Interviewer: The starting design is a nanobody against cytochrome b562 from Flavobacterium.

Target: MKFVKFAVAIVAFLAFQNLQAQSATAKWAPLNEYHELLSKTFHPAEGGNLTPIKNSHDALVQKSEALDVTTMPADLKTSKAVENIAVLQKLTKKLSELITNRAPDVEIMRTFQNVHDVFHRIEESCNHPNR

Nanobody: EVQLVESGGGLVQPGGSLTLSCAASGFDFDDMVMAWYRQAPGKKRELVAGINIVDITDYADSVKGRFTISRDNAKNSVYLQMNSLRAEDTAVYYCAAKSPLKEGPDEYDYWGQGTLVTVSS

Here is the predicted structure of the unmutated complex.
Amino acid sequence: MKFVKFAVAIVAFLAFQNLQAQSATAKWAPLNEYHELLSKTFHPAEGGNLTPIKNSHDALVQKSEALDVTTMPADLKTSKAVENIAVLQKLTKKLSELITNRAPDVEIMRTFQNVHDVFHRIEESCNHPNR
Amino acid sequence: EVQLVESGGGLVQPGGSLTLSCAASGFDFDDMVMAWYRQAPGKKRELVAGINIVDITDYADSVKGRFTISRDNAKNSVYLQMNSLRAEDTAVYYCAAKSPLKEGPDEYDYWGQGTLVTVSS
């Protein structure tokens, strides 16, 4: 019962996120690639499982570096989005450094939450380009 | 315990210069948006300058070209270089800090006690 409802909720959540993320991530492949790894690693972290991000933090940094604003489609390129991409890149690097230095899990999760929240701000900025 | 401690205020003649400093402790300075606010007698506190975690700066129109904000993450410090000072710059200057997740100038979480700048002949 709970597993089926959880699976249906995950599919509905991912479909809803894909609908809004596809207006931005479908137009700019590096953003989609970052989002896919972020989602895959952050969801387990919400449940207390940091192993996926601890195994993938270098890859997430590489994907953050691929967010080159000179390749960003013009209709997504708001000043807020550009600023928040720079913030995301710095926070992703900080997350990776915390993991490499074996910081306490509470510090890793705090920074990972910030990474997640800045990414959603980027999506929001891209979906409302006159803001 | 978070602390922001301003210094460098004082009495200066019109056209003069001062450098304000803010030493921060008790948080990860690299991850904080920093700002200077000021409050003149009888006026509301206003933003003077801000600097985010990637060194993007913003200034009030009244100080553009005269004031420069900077940060030194190695020293956990933010600075305000004030040039071409005018009588209307007389105020208590406050250092402030917020998470980069907080939008807008009204969302600063941490504040210093202030340092007085008086611009007078």

How does it sit?

Designer: Against a helical face. Numbering each chain sequentially, without an antibody scheme, CDR1's D28 forms a salt bridge with target K94. In CDR2, N52 and I56 meet target E83, while I53 and V54 together cover target A86, V87, K90 and L91. In CDR3, P100, L101 and E103 gather around target R121. All structures and binding outcomes here are computed, not measured.

Interviewer: Binder P100 hydrogen-bonds through its backbone to target R121. Is P100L bad news for binding?

Designer: No, good news: predicted binding rises sharply, and this becomes the incumbent. Leucine keeps the backbone bond and rests against target L91. A branched hydrocarbon side chain probably suits this nonpolar patch better than proline's constrained ring.

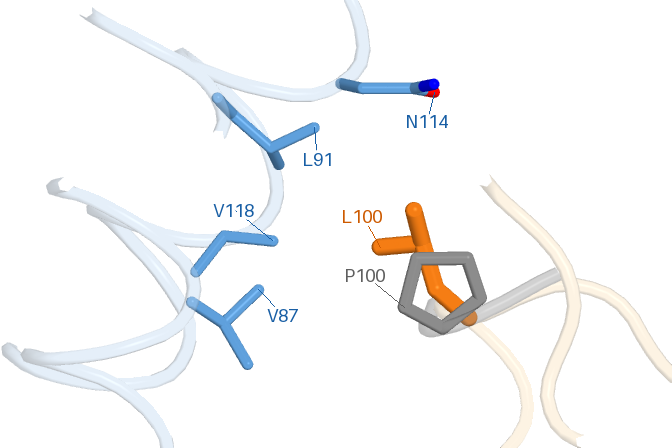
P100L, with the old side chain gray, the new one orange, and target V87, L91, N114 and V118 blue. Each close-up shows one of several predicted models, with close polar atoms joined by dashes; the description keeps to bonds found in a majority of the models.

Interviewer: Binder I56 leans on target E83. Is I56R harmful or helpful to the complex?

Designer: Very harmful, by prediction. The nanobody adopts a different pose, with arginine against target Q113 and paired with target D117. The long, charged side chain may favor a competing, poorer arrangement.

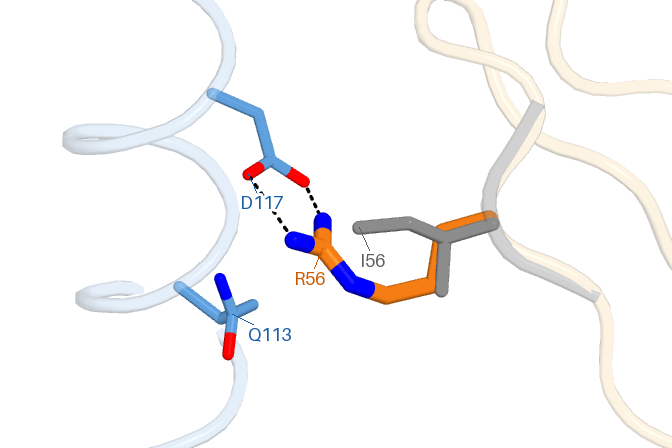
I56R near target Q113 and D117, with the old binder laid onto the new pose.

Interviewer: Binder E103 lies against target R121 in a salt bridge. Does E103R enhance binding?

Designer: No, modelled binding is greatly diminished. Although binder L101 gains contact with target N114, the bridge gives way to two neighboring positive charges, which probably repel.

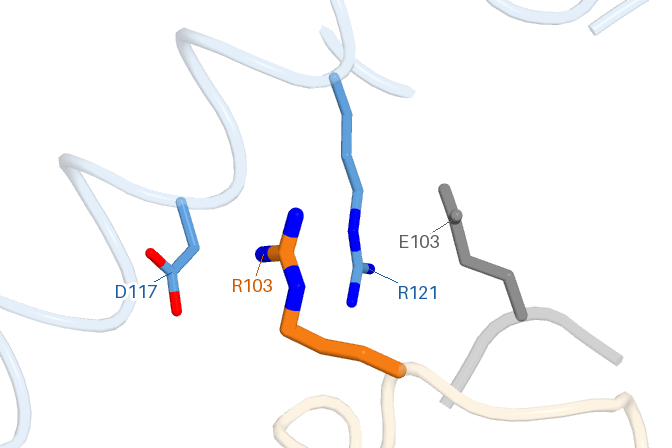
E103R near target D117 and R121, with the old binder overlaid on the new pose.

Interviewer: Binder L100 touches target L91 and bonds to target R121. Does the L100V variant hold on more tightly?

Designer: Seemingly not; its predicted grip stays similar, so leucine remains. Valine keeps the backbone bond but loses target L91, while binder L101 picks up target N114. Reaching L91 therefore seems unnecessary for leucine's advantage over proline.

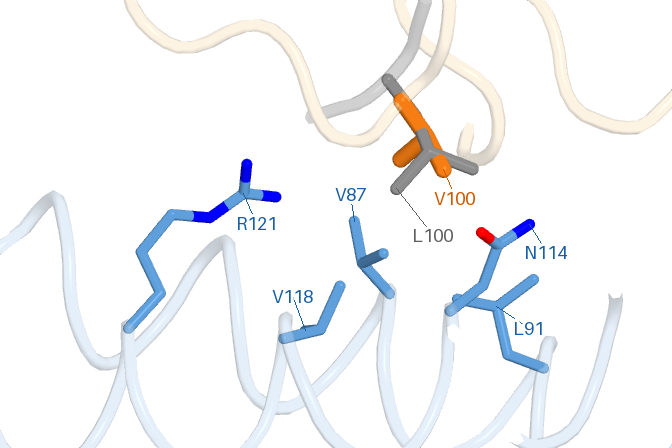
L100V among target V87, L91, N114, V118 and R121.

Interviewer: What affinity change is expected when L100H replaces that same leucine?

Designer: A large predicted decrease. Histidine still touches target L91, but the backbone bond to target R121 goes, as does binder I53's contact with L91. A polar ring may fit awkwardly and disturb its neighbors.

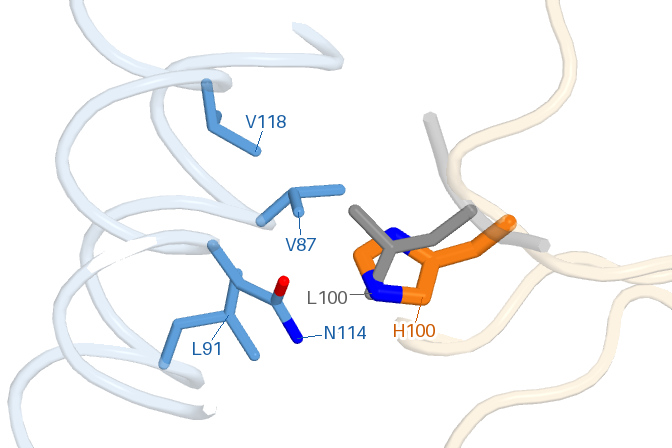
L100H beside target V87, L91, N114 and V118.

Interviewer: In the incumbent, CDR1's D31 forms a salt bridge with target K94. Is D31S bad news?

Designer: Yes, predicted binding suffers. Serine hydrogen-bonds to that lysine, but a neutral hydroxyl probably cannot replace the attraction between opposite charges.

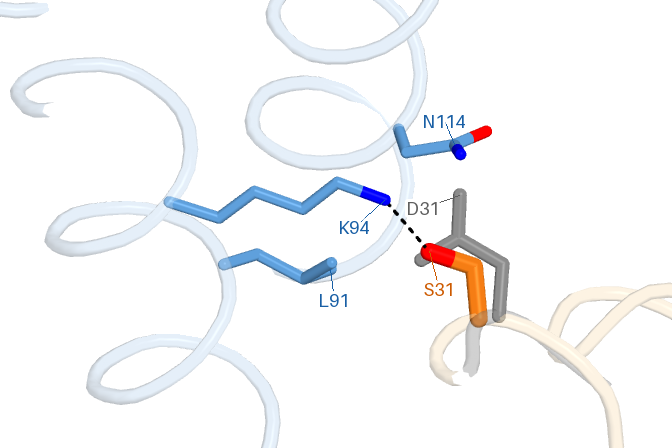
D31S with target L91, K94 and N114.

Interviewer: Back to binder E103, the salt-bridge partner of target R121. Does E103W harm or help?

Designer: It harms the modelled complex badly. Tryptophan lies against the arginine, but both the bridge and binder L100's backbone bond to it disappear. Lost charge and added bulk may each contribute.

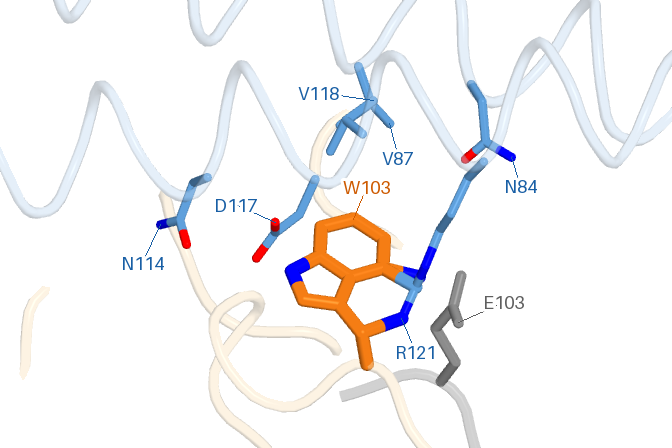
E103W near target V87, D117, V118 and R121, with the old binder laid onto the new pose.

Interviewer: CDR3's S99 has no consistent target contact. Is binding enhanced by S99H?

Designer: Yes, predicted binding is enhanced, and H99 joins L100 in the incumbent. Histidine only grazes target N114, but binder D31 now hydrogen-bonds to that asparagine and binder L101 settles against it. Meanwhile, binder E103 eases away from target R121. The benefit may be indirect, through better seating of the loops.

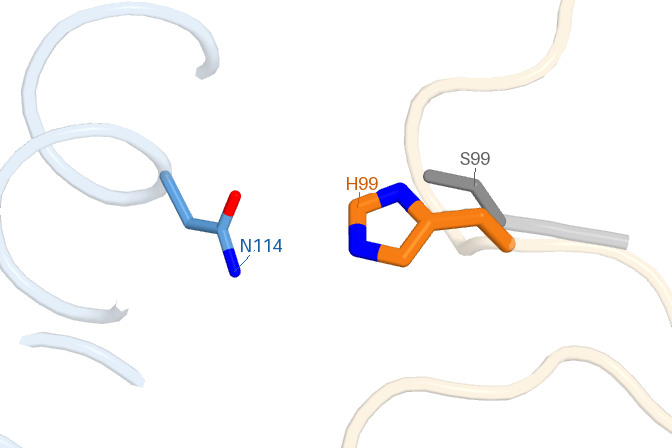
S99H beside target N114.

Interviewer: Binder L100 still contacts target L91 and R121. Does the L100F variant grip more tightly?

Designer: Seemingly not; its computed grip loosens. Phenylalanine keeps the backbone bond and spreads across target V87, L91, N114 and V118, yet binder I53 loses L91. The ring may gain its contacts by crowding CDR2.

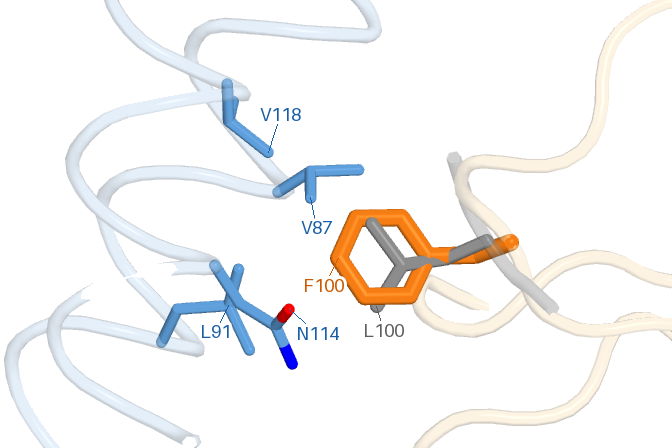
L100F among target V87, L91, N114 and V118.

Interviewer: Binder E103 now only brushes target R121. What is the expected affinity change for E103M?

Designer: A predicted decrease, even though methionine nestles against the arginine. The contacts alone don't explain this; glutamate's charge may help even at a distance.

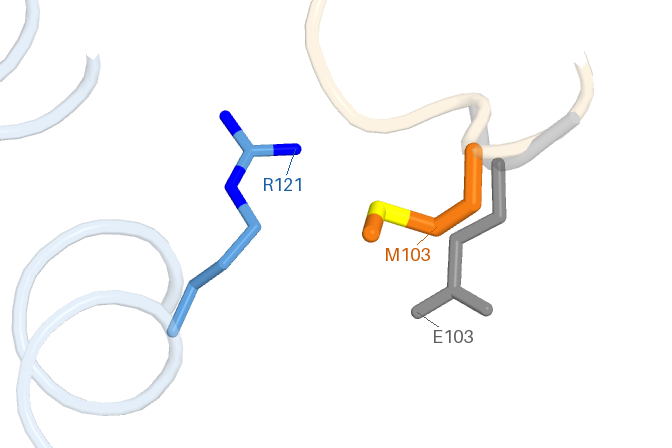
E103M next to target R121.

Interviewer: L100D puts an acid where the binder's leucine meets target L91. Is that bad news?

Designer: Yes, modelled binding suffers heavily. Aspartate forms a salt bridge with target R121 but gives up the backbone bond and the L91 contact. Binder D31 also loses its bond to target N114 and leans on target K94. Putting a charge beside nonpolar residues probably costs more than the bridge returns.

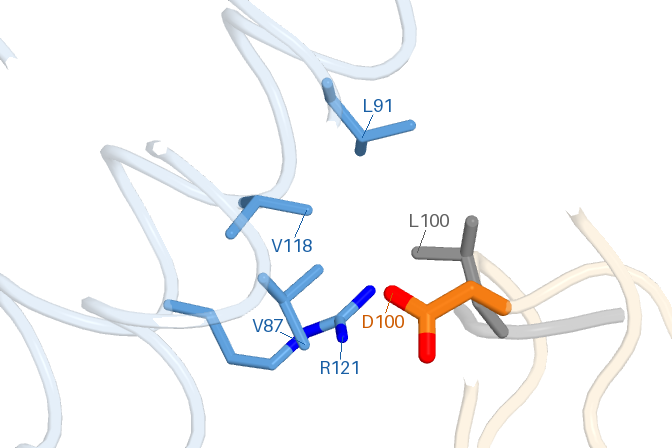
L100D with target V87, L91, V118 and R121.

Interviewer: Binder V54 sits against target A86, V87 and K90. Is V54W harmful or helpful?

Designer: Strongly harmful in the prediction. The tryptophan cannot be placed with confidence, so its contacts are uncertain. It may be too large for this spot on the helix.

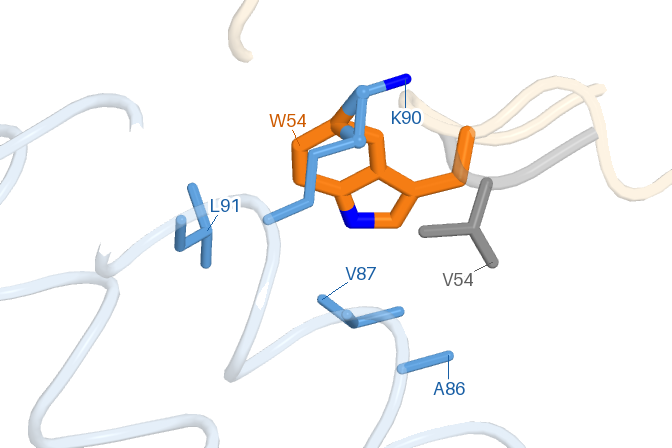
V54W with target A86, V87, K90 and L91.

Interviewer: Binder D28 pairs with target K94. Does the D28T replacement enhance binding?

Designer: No, expected binding is diminished. Threonine hardly reaches the lysine, and binder D31 loses its bond to target N114. The salt bridge may help position CDR1 as a whole.

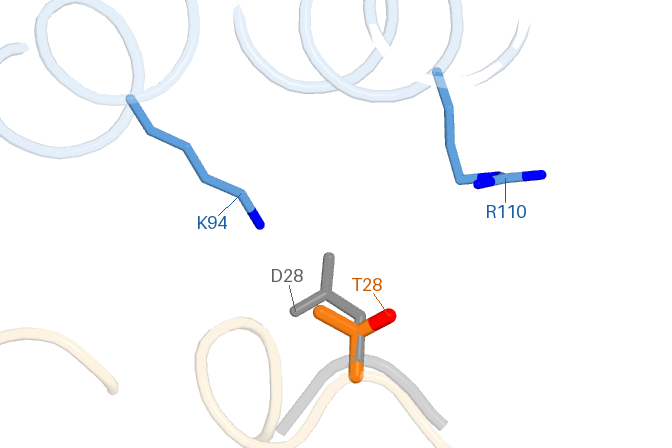
D28T near target K94 and R110.

Interviewer: Binder D31 links target K94 and N114. Does the D31E variant hold on more tightly?

Designer: Seemingly not; the modelled grip is similar, and aspartate stays. Glutamate keeps both links and adds a salt bridge to target R110. Binder D28 also pairs with R110, and binder D30 with target K94. Keeping the charge appears sufficient, perhaps because extra surface bridges must compete with water.

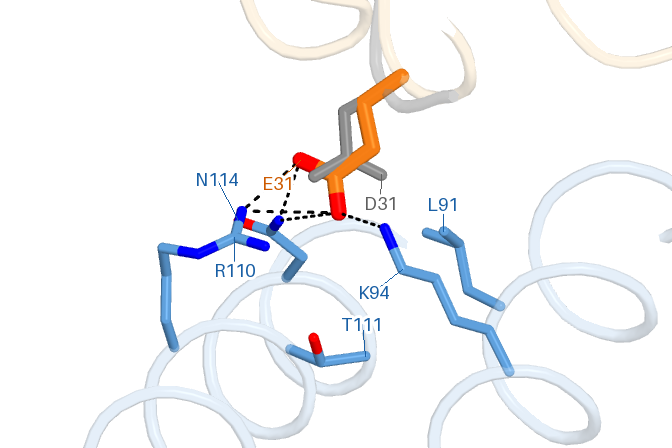
D31E among target L91, K94, R110, T111 and N114.

Interviewer: What affinity change is expected for V54D, replacing the binder valine that covers target A86, V87 and K90?

Designer: A steep predicted decrease. Only a glancing contact with A86 survives. Aspartate probably prefers water to the hydrocarbon surface that valine fits.

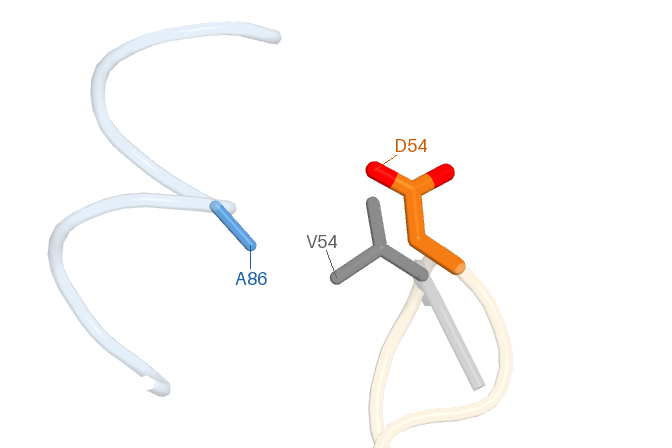
V54D near target A86, with the old binder overlaid on the new pose.

Interviewer: Binder L100 has its side chain on target L91 and its backbone bonded to target R121. Is L100M bad news?

Designer: Yes, computed binding suffers. Methionine keeps both contacts and adds target N114, so the contacts offer no explanation. Its flexible chain may cost more to hold still.

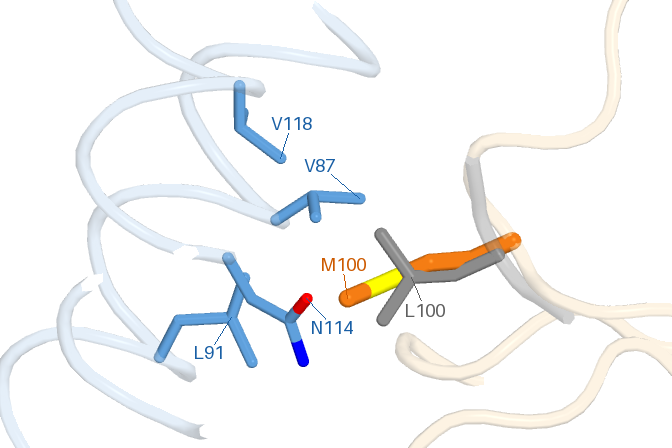
L100M beside target V87, L91, N114 and V118.

Interviewer: Which design comes out best overall?

Designer: The one carrying P100L and S99H. It has a confidently modelled interface and is predicted to bind far better than the start.

Final sequence: EVQLVESGGGLVQPGGSLTLSCAASGFDFDDMVMAWYRQAPGKKRELVAGINIVDITDYADSVKGRFTISRDNAKNSVYLQMNSLRAEDTAVYYCAAKHLLKEGPDEYDYWGQGTLVTVSS

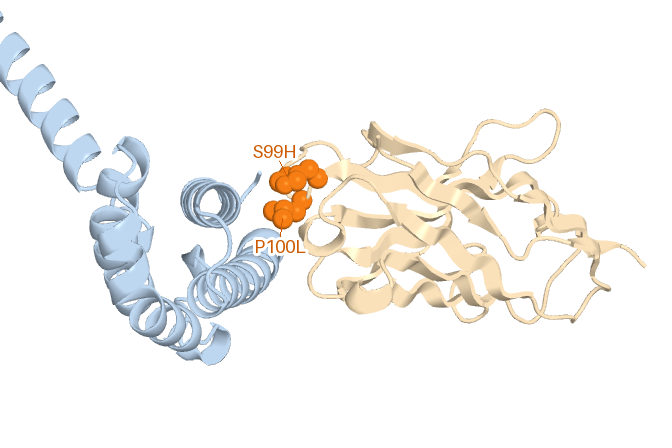
The final complex, with the target pale blue, the binder pale orange, and the P100L and S99H side chains as orange spheres.

Interviewer: What does this target want from a binder?

Designer: The predictions favor a compact hydrophobic center flanked by acids. Binder I53, V54, L100 and L101 cover the patch around target V87, L91 and V118, with the backbones of 100 and 101 bonded to target R121. On the binder, position 100 does best with leucine or valine, 54 prefers valine to a bulky or acidic residue, and 99 prefers histidine to serine.

At the edges, they favor keeping binder N52 and I56 by target E83, D28 and either acid at 31 facing target K94, and E103 near target R121. They argue against arginine at binder 56 or 103, against removing those acids, and against rings, methionine or aspartate at 100. Extra contacts alone are a poor guide to predicted affinity.